# Mutating a minibinder against a Chloroflexota phosphotransferase

The target is a phosphotransferase from a Chloroflexota bacterium.

Target sequence: MGCRIGRAEGRGTVRVSGRDPRTARLPRGGGPRGMADMHVHTLYSDGTASIGEILEHVKRATHLDVLAITDHERVDGALRAREIHAAGDYPFELVVGEEITTRRGHLVALFIEERIPALRPLPETLERIHAQGGVAIAVHPMAPLTPSIGRRSLLALGADPRPDHRLDAIELMNPSAAGRVARHARETLNRDVLHLAPVGNSDAHVLEGIATGWTWFDGVTAEDYRAAVAEAATEPAGAHWSHAHNVSVYGRQLIAKARHLGHTLRPSGEWR

Starting binder sequence: MNDFLRTFYEKAPNLKRMIKKSVKDGIKEGKSPKEILIIVLMLILEFLAGFSTVEEIEVIEGLIDEAQ

Modelled complex:
Amino acid sequence: MGCRIGRAEGRGTVRVSGRDPRTARLPRGGGPRGMADMHVHTLYSDGTASIGEILEHVKRATHLDVLAITDHERVDGALRAREIHAAGDYPFELVVGEEITTRRGHLVALFIEERIPALRPLPETLERIHAQGGVAIAVHPMAPLTPSIGRRSLLALGADPRPDHRLDAIELMNPSAAGRVARHARETLNRDVLHLAPVGNSDAHVLEGIATGWTWFDGVTAEDYRAAVAEAATEPAGAHWSHAHNVSVYGRQLIAKARHLGHTLRPSGEWR
Amino acid sequence: MNDFLRTFYEKAPNLKRMIKKSVKDGIKEGKSPKEILIIVLMLILEFLAGFSTVEEIEVIEGLIDEAQ
Repeated sequence: MGCRIGRAEGRGTVRVSGRDPRTARLPRGGGPRGMADMHVHTLYSDGTASIGEILEHVKRATHLDVLAITDHERVDGALRAREIHAAGDYPFELVVGEEITTRRGHLVALFIEERIPALRPLPETLERIHAQGGVAIAVHPMAPLTPSIGRRSLLALGADPRPDHRLDAIELMNPSAAGRVARHARETLNRDVLHLAPVGNSDAHVLEGIATGWTWFDGVTAEDYRAAVAEAATEPAGAHWSHAHNVSVYGRQLIAKARHLGHTLRPSGEWR
Repeated sequence: MNDFLRTFYEKAPNLKRMIKKSVKDGIKEGKSPKEILIIVLMLILEFLAGFSTVEEIEVIEGLIDEAQ
């Protein structure tokens, strides 16, 4: 190398959003925004599909850019899903989550690593979620037949002066029967009073339910989803299931639960 | 208080009310007996699914407390 030219000091590319633009993927739906479904159950609780079946279904049959696994009261299924996802070739990001039954109803926690205890007050549960750097969603709130956070609890949290006692998002689209009832009331309460990030999720317990409720957000990554929630720049989408489909889903869900209990209650235990 | 029993007392009146309303509205809207029965079954199954989850949680949390 005989050239006597002073070397210009170059720097690498500057990342504005924390991702290298040259490696960023495009939204899987082909539109300008990413799709997320952050409320999905597996065989680890009362869902009907294995983690492997879910990951393959999302890859082959949906346009989701971000998926969360949120089984009841446990994170081990979601952690296992992250391992399987990392070992495979999946065109979406996976978030570890949990659906927590608080004393006042269900919360979904996202971006957590450790189980959060059930049957505790809402402020304590929210504090524990945020202590892990997690995102807290009130799921199917105000639903009359399920463990759902009610109007009074939502208002009390909104009046709480502590930032770590705050919800981050509210599920305004959930295609199940639980999400259909009180939809107008929760939309009105959020628009006029709460001003939480509006999200949509499937609450799927069967494969075909995944991505039937979702959230639009700017970007494609899990961190883009988190940023959109923080800015309340989310848009819920989806459609409610037919009554007959709800019967099928709840029936299959209850059978899945019974198989778990039947295994532990059988005289011989499970045959495998 | 047992959280399973508290949840039952809080939600069971809602189930009764919603069944009655669904039957009344279904008749008024001209739904067939089969359509009304599907809606009623849906409400009952939704309620049962929520309750079985609470019962499981009380068992699990009780086991965790004993282990501590």

All structures and changes in binding described here come from computation, not from measurement.

## The binder's second helix and its neighbors

What happens when the binder's Leu43 goes to Lys and Ser52 to Leu?

Result: The mutant is predicted to bind far more weakly, and the starting design remains the current lead. Lys43, in helix 2, meets target Leu145 as the leucine does, but brings a charge to a hydrophobic contact, a plausible cost. In the following loop, Leu52 rests against target Leu254 and Lys257, which serine only grazes. The pairing leaves each mutation's share unknown.

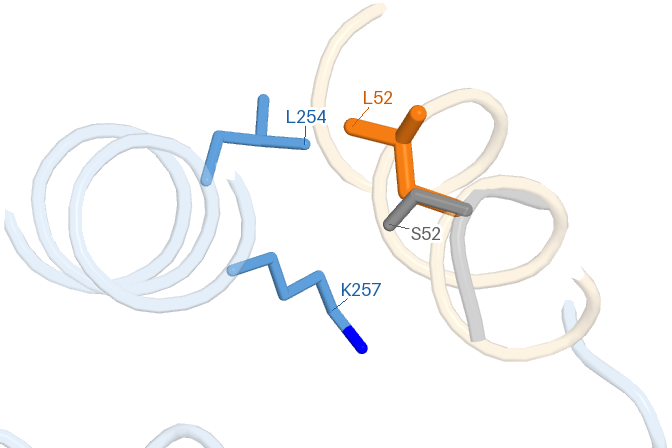
Ser52 to Leu beside target Leu254 and Lys257, with the old side chain gray, the new one orange and target residues blue. Here and below, any dashes link polar atoms that lie close in one sampled model; the description keeps to bonds found in a majority of the models.

How do Glu46 to Asn and Ala49 to Thr, both in helix 2, fare?

Result: They come out behind in the prediction and are dropped. Glu46 lies against target Leu145, Thr146, Ala177, Ala178 and Tyr250. The shorter Asn keeps only Leu145 and Tyr250, hydrogen bonding to the latter. Thr49 adds target Tyr250 and Gln253 to alanine's contact with Leu254. Lost reach at position 46 may outweigh these additions.

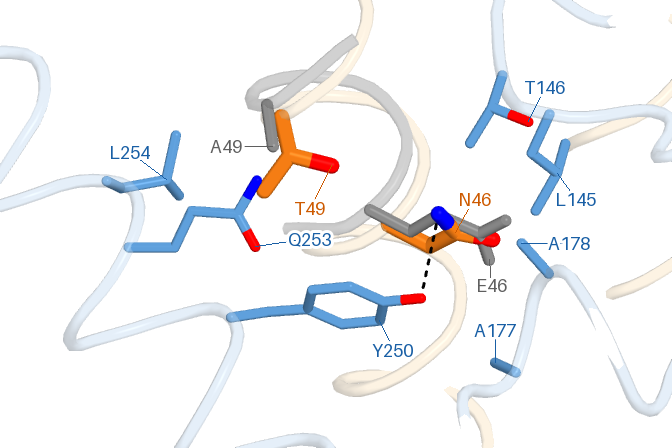
Glu46 to Asn and Ala49 to Thr, with target residues including Leu145, Ala177, Ala178, Tyr250 and Leu254.

What does Leu37 to Ala do?

Result: Predicted binding is essentially unchanged, so the current lead stays. Neither side chain at this helix 2 position makes steady contact with the target, which probably explains the indifference.

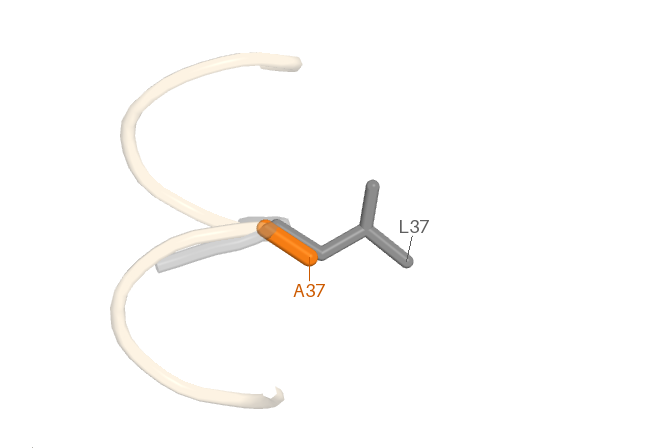
Leu37 to Ala, with no target residue near enough to draw.

What about Glu58 to Leu, in helix 3?

Result: The prediction shows no real change, and Glu58 stays. Both side chains only brush target Leu119, so the added hydrophobicity seems to go unused. Elsewhere, some contacts form and others break.

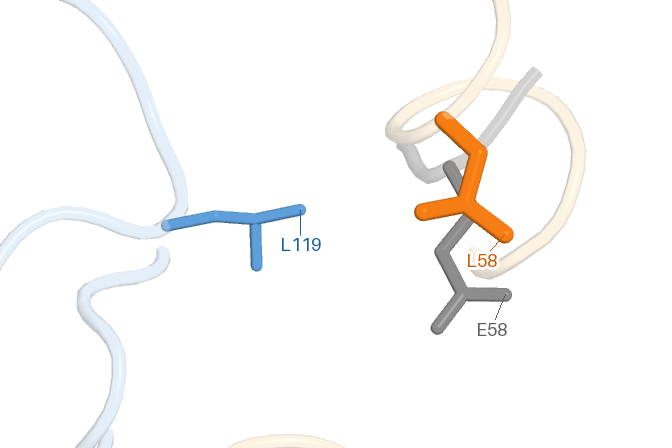
Glu58 to Leu near target Leu119.

How does the binder respond to Met18 to Phe with Ile39 to Asn?

Result: A large predicted loss rules the pair out. Met18, in helix 1, nestles against target Pro144, Leu145 and Val181, whereas the more rigid Phe misses Leu145. In helix 2, Asn39 still touches target His243 but offers less nonpolar surface than Ile. Either mutation could be responsible.

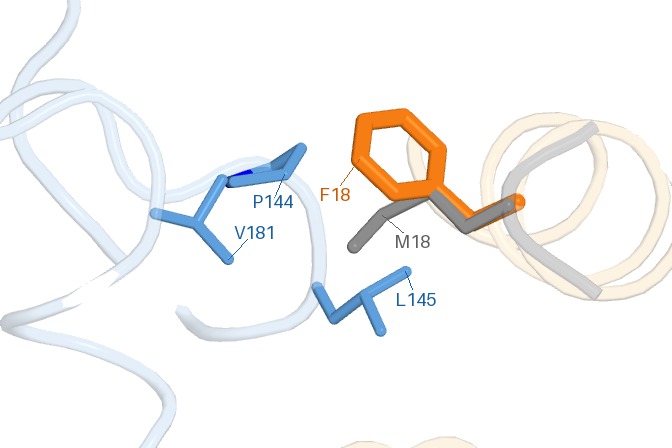
Met18 to Phe with target Pro144, Leu145 and Val181.

## Facing target Val247, Leu254 and Lys257

What comes of Ser52 to Ile alone?

Result: The mutant is computed to bind about as well as the current lead and is not kept. Ile52 settles onto target Leu254 and Lys257, much as Leu does, but the extra contact brings no evident benefit. Since a bulky residue is tolerated here, Lys43 becomes the likelier cause of the first mutant's loss, although Ile is not Leu.

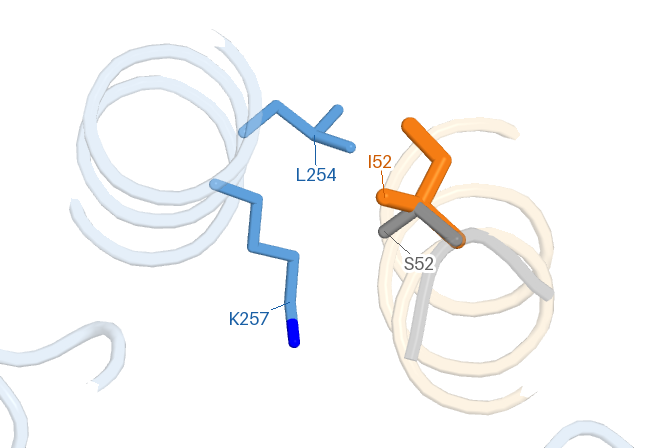
Ser52 to Ile beside target Leu254 and Lys257.

Does Leu41 to Met make a difference?

Result: Predicted binding holds level, and Leu41 remains. Both residues lean from helix 2 onto target Val247, suggesting that either medium-sized hydrophobic side chain serves.

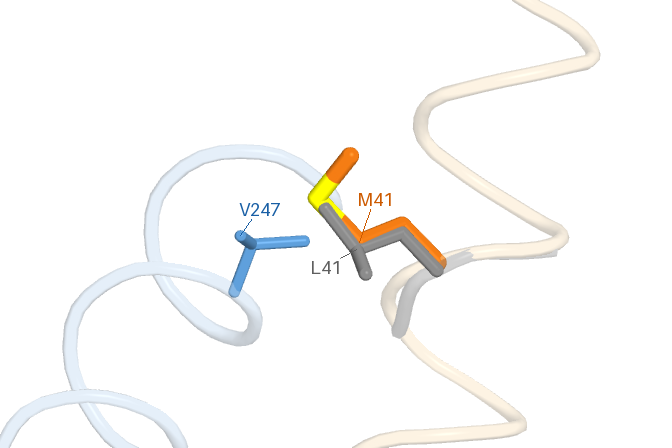
Leu41 to Met against target Val247.

What is the effect of Thr53 to Val, at the start of helix 3?

Result: This mutant is predicted to bind more tightly and becomes the current lead. Thr53 touches target His72 and hydrogen bonds to target Lys257. Valine, with a methyl in place of the hydroxyl, gives up both and lies against Lys257 instead, perhaps suiting the hydrocarbon part of that side chain.

Helix 1 contacts also change. The binder's Asp3 gains a salt bridge to target Arg104, and its Phe4 meets target Thr102 and Arg103, while some contacts with target Pro144, Thr146 and Val181 disappear. The gain belongs to this mutation, but may arise partly from that wider adjustment.

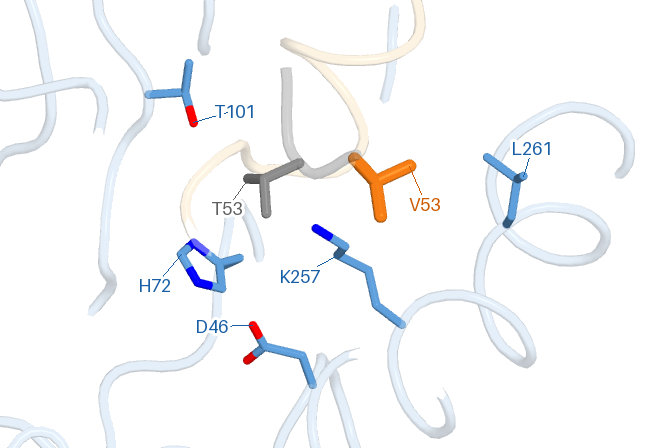
Thr53 to Val with nearby target residues, including His72, Thr101, Lys257 and Leu261.

## Along the target's loops and their surroundings

What follows from Lys11 to Arg together with Val53 to Ile?

Result: The combination is computed to be unfavorable and is set aside. Lys11, in helix 1, hydrogen bonds to the backbone of target Ala143 and lies along Pro144 and Leu145. Arg bonds to the Leu145 backbone instead and touches Pro147. The larger Ile53 trades target Lys257 for Leu261, and binder Asp3 loses its salt bridge. Both mutations conserve chemistry, so exact shape seems to matter at one or both sites.

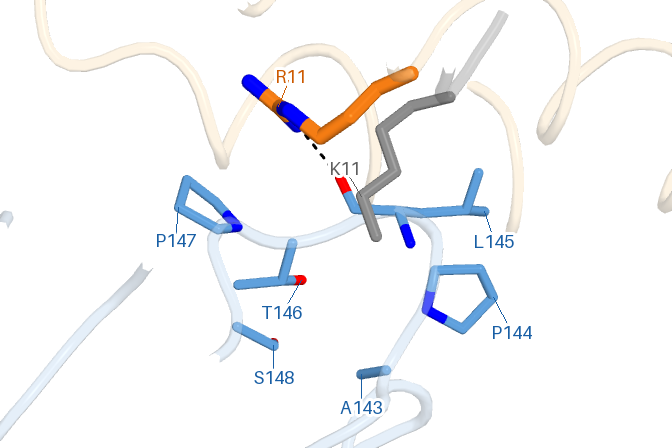
Lys11 to Arg along the target loop from Ala143 to Ser148.

How do Thr7 to Ile and Phe51 to Tyr compare with the current lead?

Result: The mutant is predicted to bind worse, so neither is kept. Ile7, in helix 1, retains target Pro147 and adds Arg103. In the binder's loop, Phe51 rests on Pro147 and makes a backbone hydrogen bond to target Lys257, but Tyr51 has no lasting contact. The binder shifts and loses the Asp3 salt bridge. The added hydroxyl may fit poorly, though Ile7 could also drive the movement.

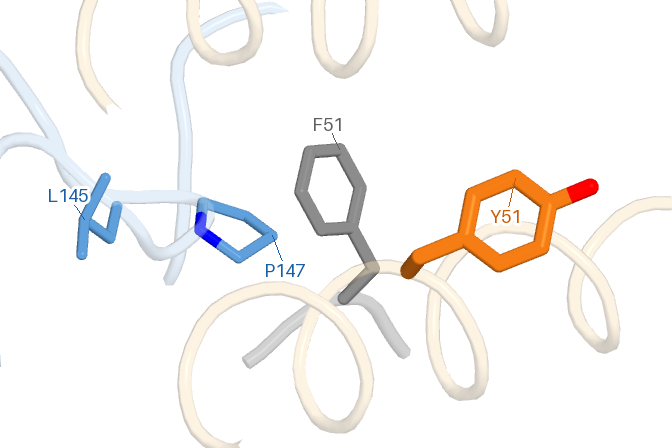
Phe51 to Tyr near target Leu145 and Pro147.

What if Glu46 is shortened to Asp?

Result: The mutation is a predicted loss, and Glu46 stays. In the current lead, glutamate touches target Ala178 and hydrogen bonds to its backbone. Asp no longer reaches Ala178 and bonds to target Tyr250 instead, as Asn does. With the charge preserved, this isolated mutation points to length as what the site needs.

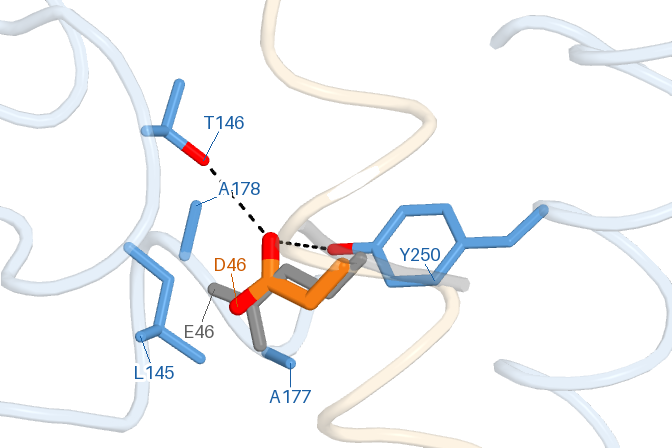
Glu46 to Asp among target Leu145, Thr146, Ala177, Ala178 and Tyr250.

What happens when Ser52 to Leu is paired with Glu58 to Phe?

Result: Weaker binding is predicted, and the current lead is unchanged. In that design Ser52 hydrogen bonds to target Thr101, a bond Leu forfeits as it lies against target Leu254 and Lys257. Phe58 touches target Leu119, as Glu does. Serine may matter more now than in the starting design, where it lacks this bond, but Phe58 could contribute too.

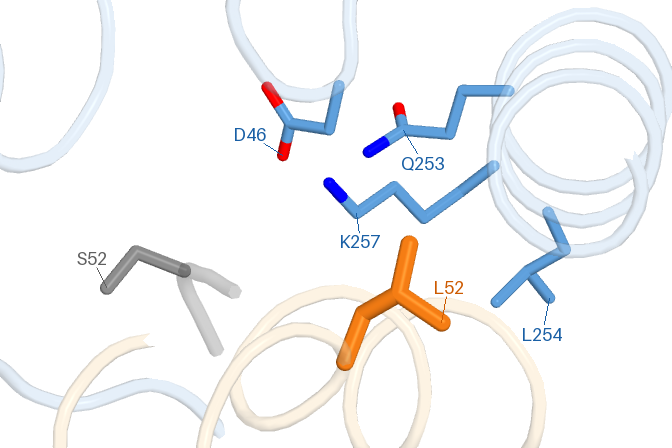
Ser52 to Leu near target Gln253, Leu254 and Lys257, with the old binder laid onto the new pose.

Where do Asn14 to Phe and Phe51 to Glu leave the binder?

Result: It falls far behind in the prediction, and both mutations are discarded. The mutant cannot be placed reliably on the target, so its contacts are unknown. Phe14 lacks the amide of Asn14, a helix 1 residue that hydrogen bonds to the backbone of target Pro144. Glu51 substitutes a charge for the ring that covers target Pro147. Either change could undermine the fit.

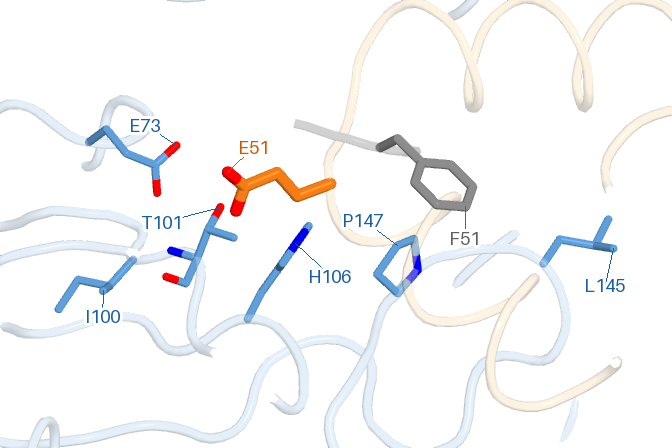
Phe51 to Glu, laid onto the current lead's pose, near target residues including Thr101, His106, Leu145 and Pro147.

And Thr7 to Leu with Ile38 to Thr?

Result: This pair is computed to be unfavorable and is not carried forward. Leu7 leaves target Pro147 and only skims the target stretch from Thr101 to Gly105. Thr38, in helix 2, keeps target His243 and adds Ala244, though it is more polar than Ile. The binder shifts, and its Asp3 pairs with target Arg103 in place of Arg104. Both mutants with a larger residue at position 7 move, hinting that threonine fits better, but neither isolates that effect.

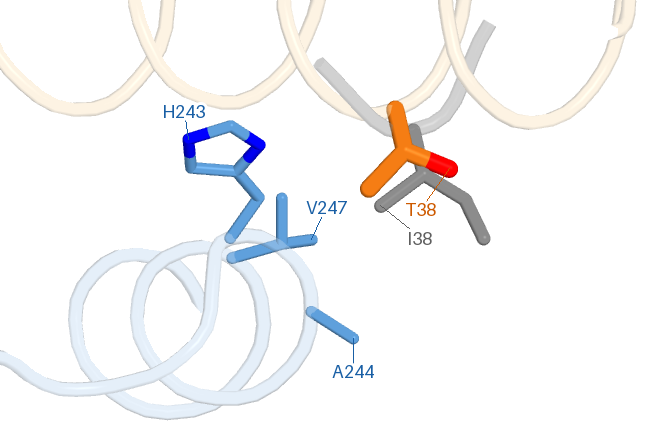
Ile38 to Thr with target His243, Ala244 and Val247.

What do Phe4 to Ser and Glu58 to Gln bring?

Result: The mutant comes out ahead in the prediction and takes over as the current lead. In helix 1, Phe4 touches target Thr102, Arg103 and Leu119, while Ser only grazes Leu119, and neighboring Asp3 now lies against Arg103. Gln58 keeps glutamate's contact with Leu119 without the charge. These contacts do not clearly explain the gain, and neither mutation can claim it alone.

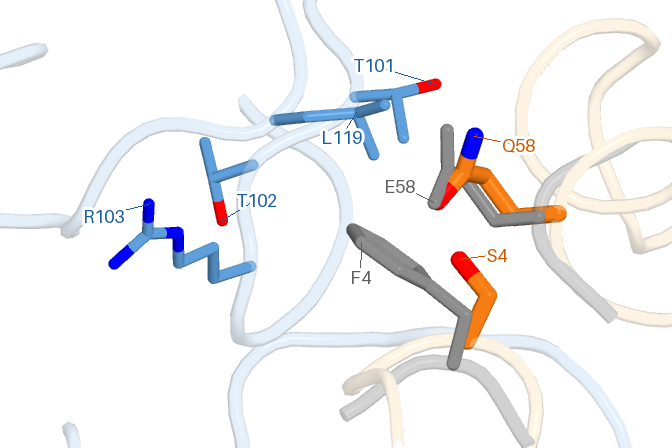
Phe4 to Ser and Glu58 to Gln with target Thr101, Thr102, Arg103 and Leu119.

## The interface as a whole

The best design carries Phe4 to Ser, Thr53 to Val and Glu58 to Gln. It is predicted to bind far better than the starting design, with a confidently modelled interface.

Final binder sequence: MNDSLRTFYEKAPNLKRMIKKSVKDGIKEGKSPKEILIIVLMLILEFLAGFSVVEEIQVIEGLIDEAQ

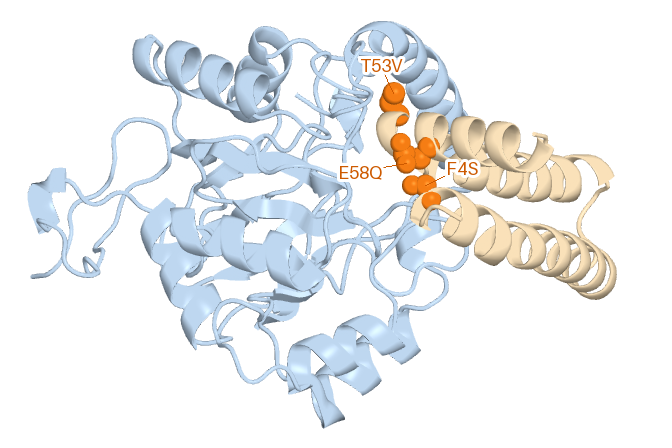
The final complex, with the target pale blue, the binder pale orange and side chains that differ from the start as orange spheres.

What does this target want from a binder?

The predictions favor hydrophobic cover over two patches. The binder's Leu15, Met18 and Leu43 gather around target Leu145, with Phe51 on nearby Pro147. Binder Ile38, Ile39, Leu41, Met42, Leu45, Leu48 and Ala49 line the target helix from His243 to Leu254.

Among polar contacts, the favored design has binder Lys11, Asn14 and Glu46 bonding to the target backbone, Ser52 bonding to target Thr101, and Asp3 pairing with target Arg104. In helix 3, Glu55 bonds to target His106 and Glu56 pairs with Lys257, though neither is tested by mutation.

The clearest preferences in the predictions are glutamate's full length at binder position 46 and valine over threonine at 53. Small Ser4 and neutral Gln58 are favored as a pair, while Ala37 and Met41 are tolerated. The predictions discourage shortening position 46 and, on the weaker evidence of paired mutations, adding charge or polarity at 38, 39, 43 or 51, or bulk at 7, 11, 14, 18 or 53.